Nanobody substitutions against Chitinimonas MlaB

The target is MlaB from Chitinimonas, the STAS-domain component of the Mla ABC-type transporter.

Target sequence: MPISSAYHHDRCALHLDGPLTIYEARQSKQRLLDELNLARELDIDLAGVSEFDTAGMQILLLLKREAGRLDKPLRFLGHSKAVLAVLDLYNLAGVFGDPVVLASGDEA

Starting nanobody, numbered sequentially rather than by an antibody scheme: QLQLVESGGGLVQAGGSLRLSCTASGSTDAMGWFRQGPGKEREFVAYIVVDTGNTYYADSVKGRFTISRDNAKNTLYLQMNSLKSEDTAVYYCAAKEPYATGWNVWGKGTRVTVSS

Predicted starting complex, target first:
């Protein structure tokens, strides 16, 4: 899965483009965890996520848990239809932020 | 304070190669290369996590650039092949010190100019 990043001061913005599924899980998980550790603040733009499954969901849950442990701001933005469908199936949309409420940010 | 000293920048024709070096004066958890082209924001190029050896590349440089590190010399390298005009930028070495929360040390940069 292509992941692009931009740094503005100490804030890192990651843009995910393509599938985030069991087939991408190991490499994507490791990349996202390393970025979380290396940035002061991390925004993850999910708008380009074209396919998403339970493995993708488990990666996002892990990132949220790790961000809390590290006391680092983490925001999920731009939830694609593929992401929303899986989050709605498991009643987890509130866990990853409502797209309308992402600006209030610190609720985990 | 940890210091980073870059070298290896210069003028090169499109299709050519350059190798950047960055020597660190102390311990690091991660080291990497970032670049800033004219009128652009600083962007990630490649980095390596020291403990695991994990390497990551921006999509725009995959297959053309190779990051590596000589642990004995505390020296980070970026081998840049098949250079394009869009690779023209100031290249910055960056590091995360063990106690820091993120990328906290930056070199002064080395200029790479790719002419057509």

All structures and binding effects here come from computation, not measurement.

If T28->A in CDR1 is tested with A100->Y and T101->P in CDR3, the variant should come out about level with the starting design, which remains the reference. Binder positions 28 and 100 make no lasting target contact before or after. Proline keeps the backbone hydrogen bond from position 101 to target K72 and adds packing against target R40, with no evident net benefit.

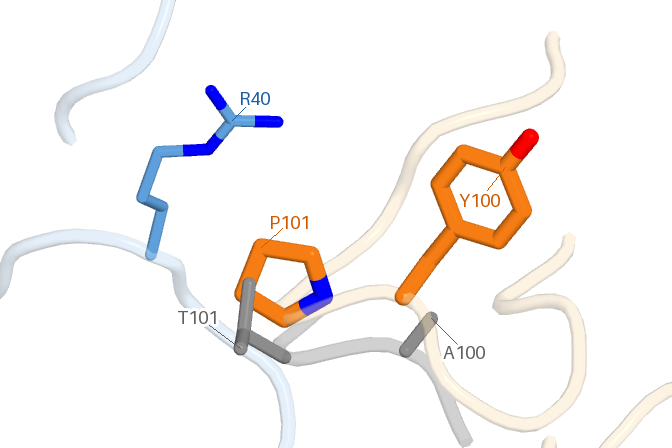
T101->P and A100->Y with target R40, showing old side chains in gray, new ones in orange and target residues in blue. The close-ups each come from a single predicted structure, whose polar contacts are dashed; some don't hold up in repeat predictions, and the text doesn't count them.

Benchmarked against the reference, the G102->K variant ranks lower for predicted binding. This CDR3 glycine only grazes target N37, L38 and A39, where a helix runs into a loop. The lysine variant cannot be placed reliably on the target, perhaps because a long, charged side chain has too little room there.

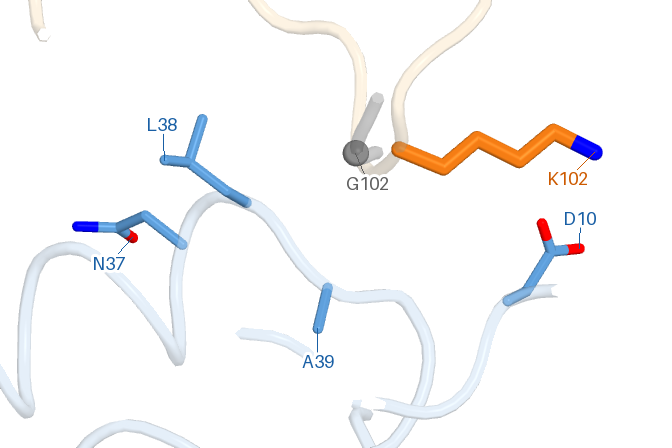
G102->K with target D10, N37, L38 and A39.

Together, the CDR3 substitutions K96->Y, G102->V and W103->L are predicted to compromise affinity. In the reference, binder K96 rests against target L38, while binder W103 packs and hydrogen bonds with both target Y7 and L38, the latter bond joining their backbones. No dependable binding mode emerges for the variant. Leucine lacks tryptophan's broad ring and side-chain donor, but any of the three changes could be responsible.

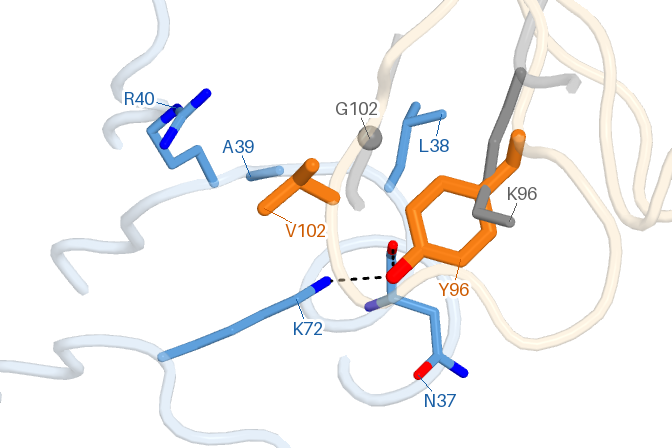
G102->V and K96->Y with target N37, L38, A39 and R40.

With Y47->K, at the start of CDR2, predicted binding improves relative to the reference. The tyrosine lies against D34, E35 and L38 of the target helix and hydrogen bonds to E35. Lysine keeps the L38 contact, forms a salt bridge with E35 and hydrogen bonds to Y7 on a target strand. Binder F44 also gains contact with Y7, while binder W103 loses its hold on L38. Pairing a positive charge with this acidic patch plausibly outweighs that loss. The variant becomes the reference.

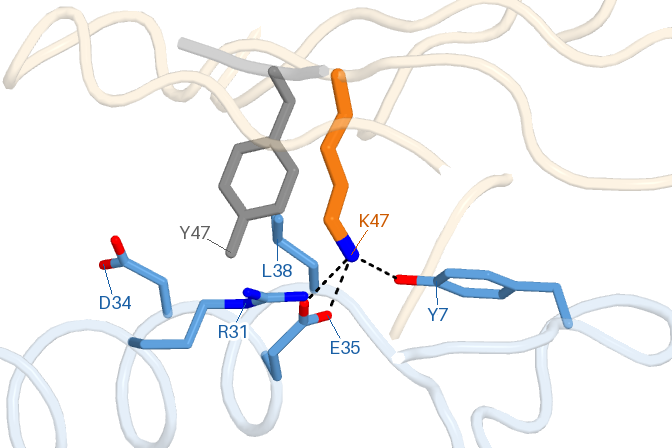
Y47->K with target Y7, D34, E35 and L38.

If K47->Q, N54->F, T101->R and G102->S are tested together, they should come out far behind the reference. The model finds no convincing complex. Glutamine cannot keep the salt bridge to target E35, and phenylalanine cannot replace the hydrogen bond from N54 in CDR2 to target D34. Arginine at 101 may also sit poorly beside target K72, though these effects cannot be separated.

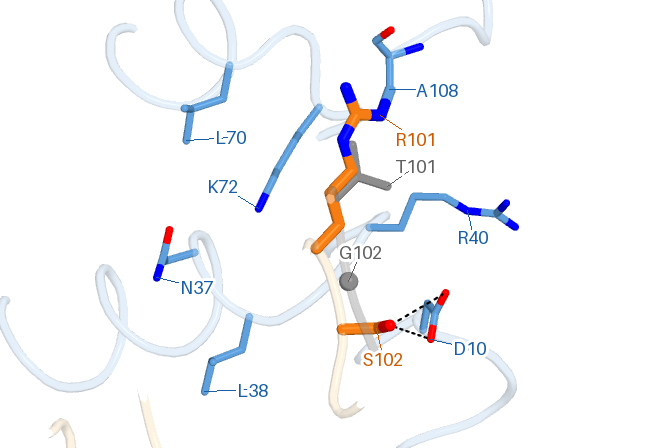
T101->R and G102->S with target N37, L38, R40 and K72.

Set against the reference, the variant with Y56->H, K96->R, T101->V and W103->Y ranks far lower for predicted binding. All four original residues touch the target: Y56 at R31 and D34, K96 at L38, T101 at K72 and W103 at Y7. The new contacts are uncertain, but shrinking two aromatic side chains may disturb packing and hydrogen bonds on the helix and strand at once.

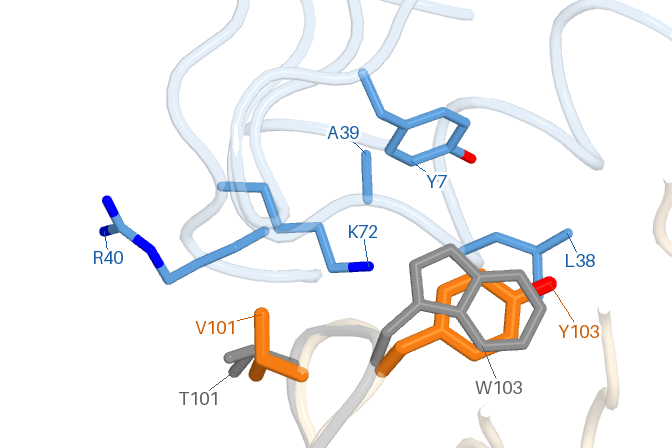
T101->V and W103->Y, overlaid on the reference pose, with target Y7, L38, R40 and K72.

The combination of K47->R, Y56->D and G102->V is expected to compromise affinity severely. It yields no reliable pose. Arginine preserves the charge facing target E35, but aspartate removes the ring lying on target R31 and D34 and would put a negative charge beside D34. Valine at 102 may add crowding near target L38.

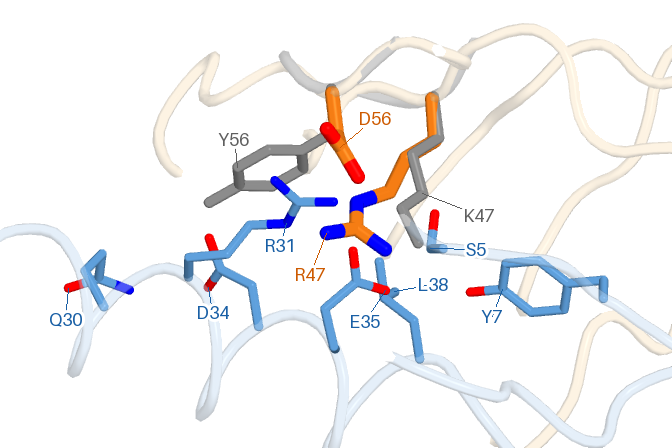
K47->R and Y56->D, overlaid on the reference pose, with target Y7, R31, D34 and E35.

For A100->Y alone, predicted binding deteriorates sharply relative to the reference. Binder A100 has no persistent target contact, yet the tyrosine variant no longer docks convincingly. The contacts do not explain this, and the same substitution is tolerated in the first variant.

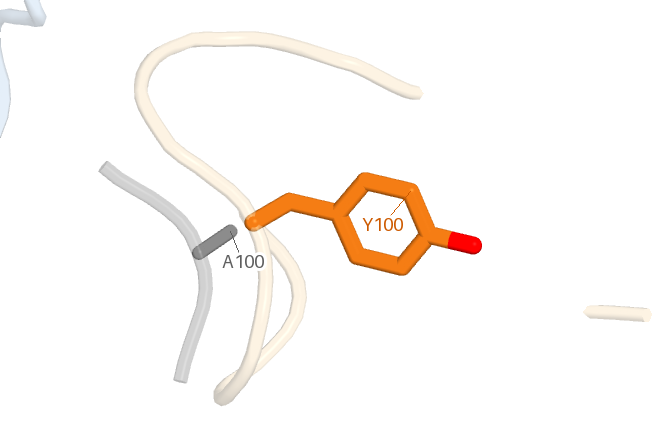
A100->Y, with no target residue near enough to draw.

If K47->I, Y99->R, T101->Y and G102->A are tested together, they should come out ahead of the reference. Isoleucine gives up the salt bridge and only brushes target Y7, E35 and L38, and neither residue at binder position 99 engages the target. The new Y101 keeps the backbone hydrogen bond to target K72, packs against target R40, D71 and K72, and hydrogen bonds to the D71 backbone. Binder A102 settles on target A39 and R40, which glycine scarcely reaches, and binder W103 recovers its packing and backbone bond with target L38. A closer fit of CDR3 to the target's loops probably explains the gain, although no substitution is isolated. All four carry forward into the new reference.

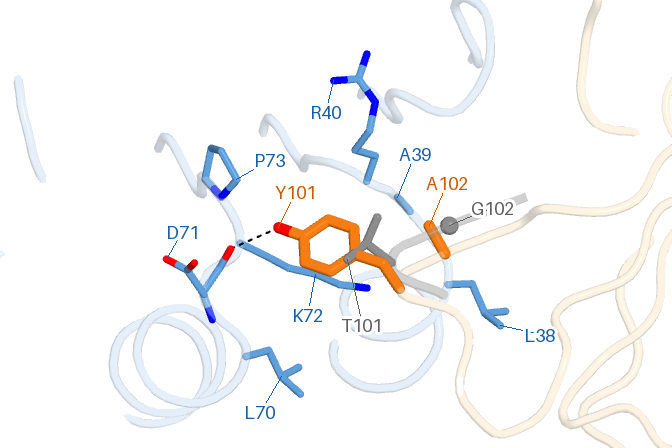
T101->Y and G102->A with target A39, R40, D71 and K72.

Benchmarked against this reference, the A102->V variant ranks far lower for predicted binding. Alanine's methyl group fits against target A39 and R40, whereas valine leaves the complex poorly defined. The site seems to have room for a methyl but not for a side chain that branches next to the backbone.

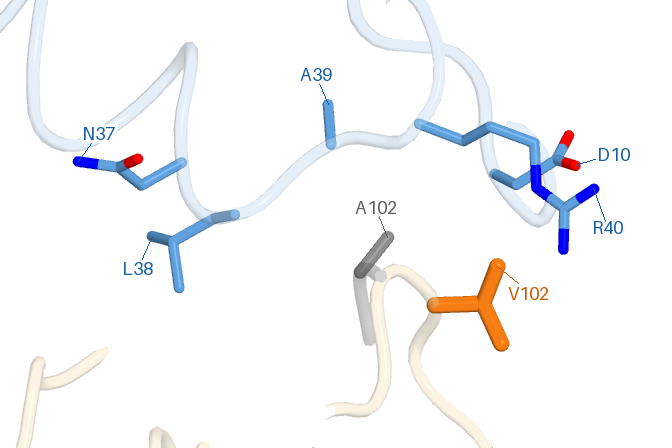
A102->V with target D10, L38, A39 and R40.

The substitutions T28->A, I47->Y, Y101->T and A102->P are predicted to compromise affinity greatly, and give no trustworthy placement. Threonine removes the ring that lies on target R40, D71 and K72. Proline restricts the binder backbone beside target A39 and R40 and removes its amide hydrogen. Either could matter, and the other two changes cannot be cleared.

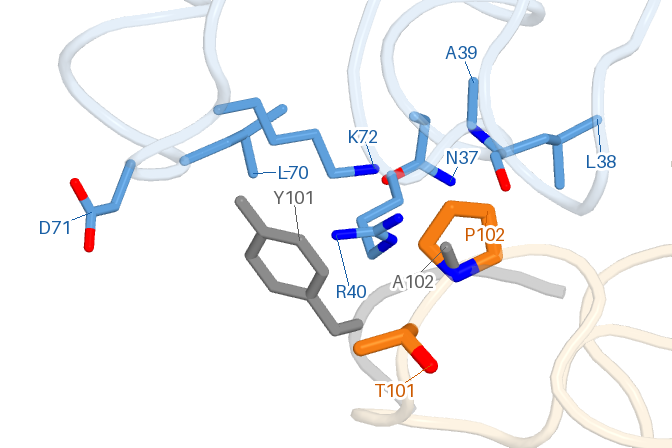
Y101->T and A102->P, overlaid on the reference pose, with target A39, R40, D71 and K72.

With I47->Y, T52->S, Y101->T and A102->G, modelled binding deteriorates steeply. Binder Y47 regains its hydrogen bond to target E35 and its packing on E35 and L38, while position 52 in CDR2 still has no steady partner. Binder T101, however, retains only the backbone bond to target K72, and G102 merely skims target N37, L38 and A39. The restored helix contacts apparently cannot make up for the lost CDR3 packing.

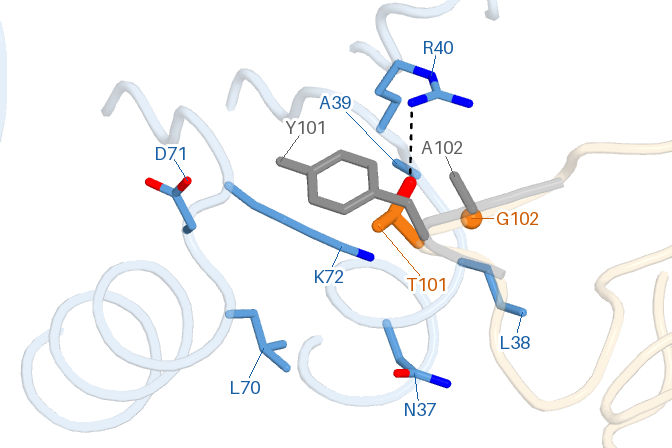
Y101->T and A102->G with target L38, A39, R40, D71 and K72.

If I47->T, V49->W, N54->G and Y101->W are tested together, they should fall far behind the reference. Target D34 normally receives packing from binder V49 and a hydrogen bond from binder N54. Tryptophan may overfill the first site, and glycine deletes the side chain at the second. Tryptophan at 101 also lacks the hydroxyl suited to bonding with the backbone of target D71. Without a credible pose, these remain possibilities.

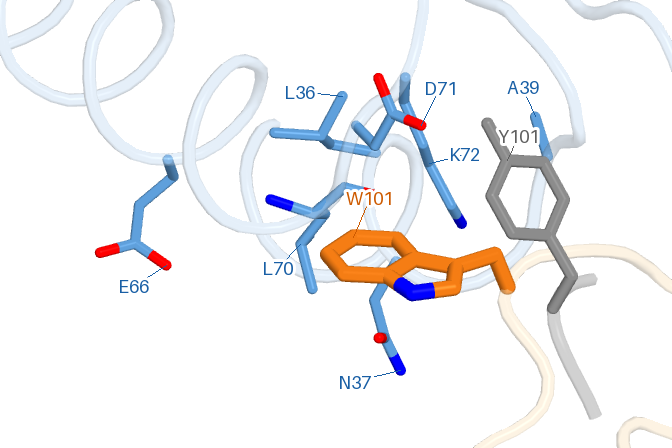
Y101->W, overlaid on the reference pose, with target A39, L70, D71 and K72.

Compared with the reference, the variant with I47->Y, T52->S and A100->Y ranks far higher for predicted binding. Tyrosine replaces isoleucine's glancing contacts with a hydrogen bond to target E35 and packing on E35 and L38. Binder positions 52 and 100 still make no stable contact, but the nanobody shifts. Binder N54 now packs against target Q30, and binder Y56 hydrogen bonds to both the side chain and backbone of Q30. Binder E41 loses a hydrogen bond to target H8, and Y101 leaves target D71, lying on target D10, A39 and R40. Binder A102 packs against target L38 and bonds to it backbone to backbone.

Fuller engagement of the helix is the likely gain. I47->Y and T52->S also appear in the unsuccessful variant with A100, T101 and G102, so their value seems to depend on CDR3. The part played by Y100, harmful alone in an earlier reference, is unresolved. This variant becomes the reference.

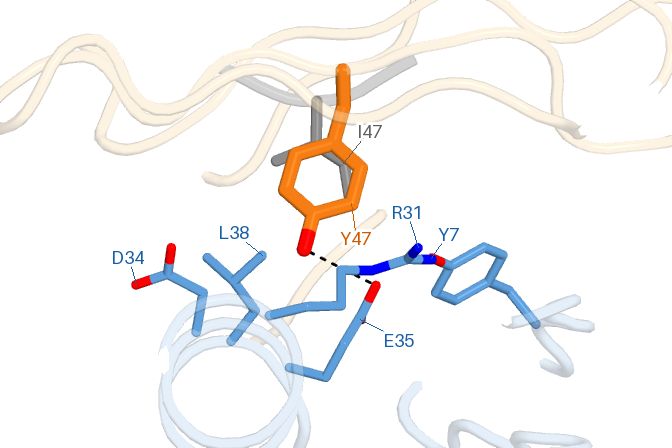
I47->Y with target Y7, D34, E35 and L38.

The set V49->I, D51->S, Y101->T and A102->G is expected to compromise affinity heavily, with no clear binding mode. Binder D51 has no regular target contact, and isoleucine adds bulk against target D34. The CDR3 changes strip away side-chain packing on target D10, L38, A39 and R40, echoing the earlier loss with the same pair.

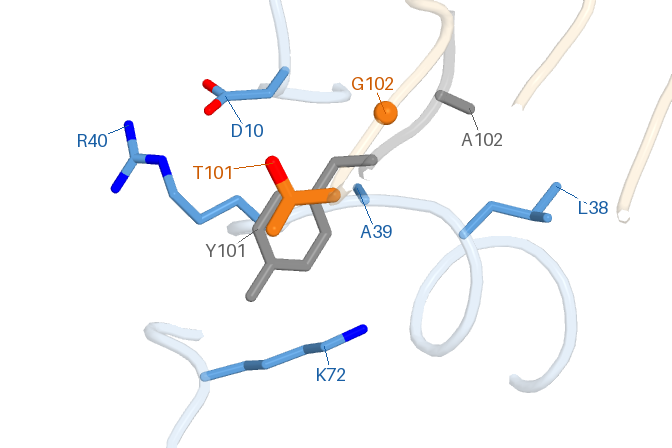
Y101->T and A102->G, overlaid on the reference pose, with target D10, L38, A39 and R40.

For V49->H, computed binding deteriorates greatly relative to the reference. This CDR2 valine sits against target D34. Histidine could in principle hydrogen bond to an aspartate, but the variant finds no reliable position, suggesting that compact shape matters more here than polar pairing.

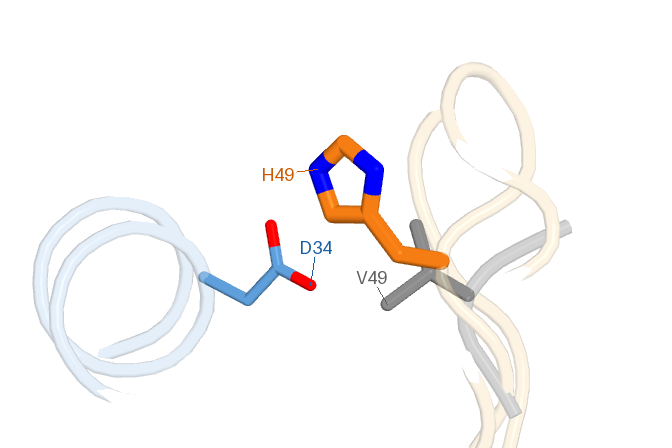
V49->H with target D34.

If A102->V is tested in the current reference, it should come out far behind. This time a pose is defined: valine lies against target Y7 and gives up alanine's packing and backbone bond with target L38. Binder F34 and F44 both lose contact with Y7, and binder Y47 stops packing on target E35. New hydrogen bonds from binder Y47 to target R31 and from binder K96 to Y7 evidently do not compensate. The extra bulk appears to push the interface out of register.

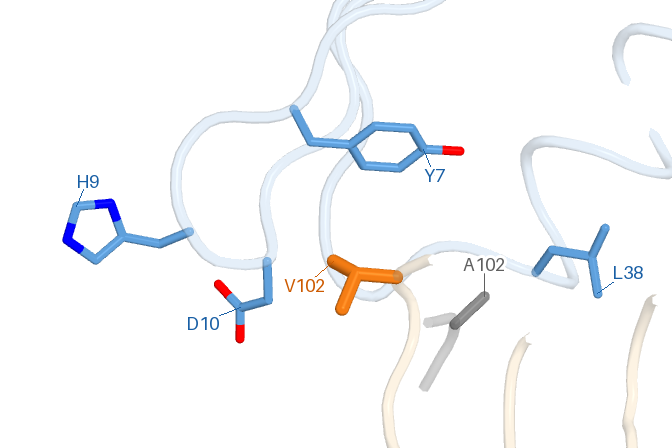
A102->V with target Y7, H9, D10 and L38.

Benchmarked against the reference, the variant with Y56->K, K96->D and W103->F ranks far lower for predicted binding. Its placement is uncertain. Lysine is unlikely to reproduce the tyrosine's network with target Q30, R31 and D34, aspartate lacks the long aliphatic stem available to target L38, and phenylalanine offers target Y7 a smaller ring. Their separate costs are unknown.

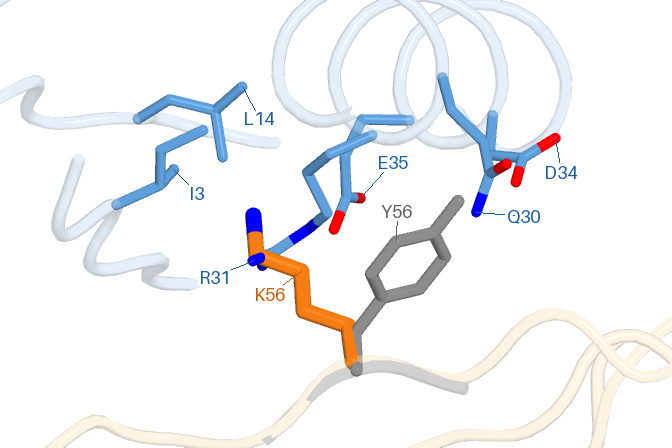
Y56->K, overlaid on the reference pose, with target Q30, R31, D34 and E35.

The best design overall carries T52->S, Y99->R, A100->Y, T101->Y and G102->A, with position 47 back at tyrosine. It is predicted to bind far better than the starting nanobody, through a confidently modelled interface.

Final sequence: QLQLVESGGGLVQAGGSLRLSCTASGSTDAMGWFRQGPGKEREFVAYIVVDSGNTYYADSVKGRFTISRDNAKNTLYLQMNSLKSEDTAVYYCAAKEPRYYAWNVWGKGTRVTVSS

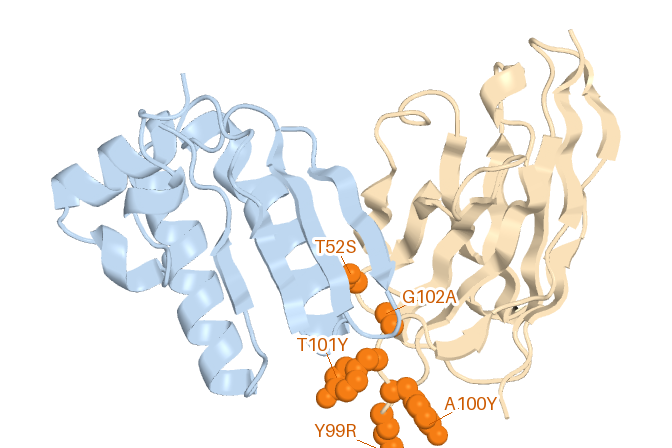
The final complex, with the target in pale blue, the binder in pale orange and side chains that differ from the start as orange spheres.

The predictions favor a binder that holds the target helix from Q30 to L38, the loop after it and strand residue Y7 together. Along the helix, they favor tyrosines at binder positions 47 and 56, which combine packing with hydrogen bonds to target E35, Q30 and D34, supported by a compact V49 and a polar N54. Lysine is also favorable at 47 with the starting CDR3. Binder A30 and K96 cover target L38, the binder aromatics F34, F44 and W103 gather around target Y7, and binder D59 meets target P2. In CDR3, the preferred pairing is tyrosine at 101, spread over the target's loops, with a small alanine at 102.

The clearest things to avoid are valine or lysine at binder position 102 and histidine at 49. Variants replacing binder N54, Y56, K96 or W103 also lose predicted affinity, though always alongside other changes. Binder positions 52, 99 and 100 make no steady contact, but the predictions for 100 warn against assuming that such positions are free to change.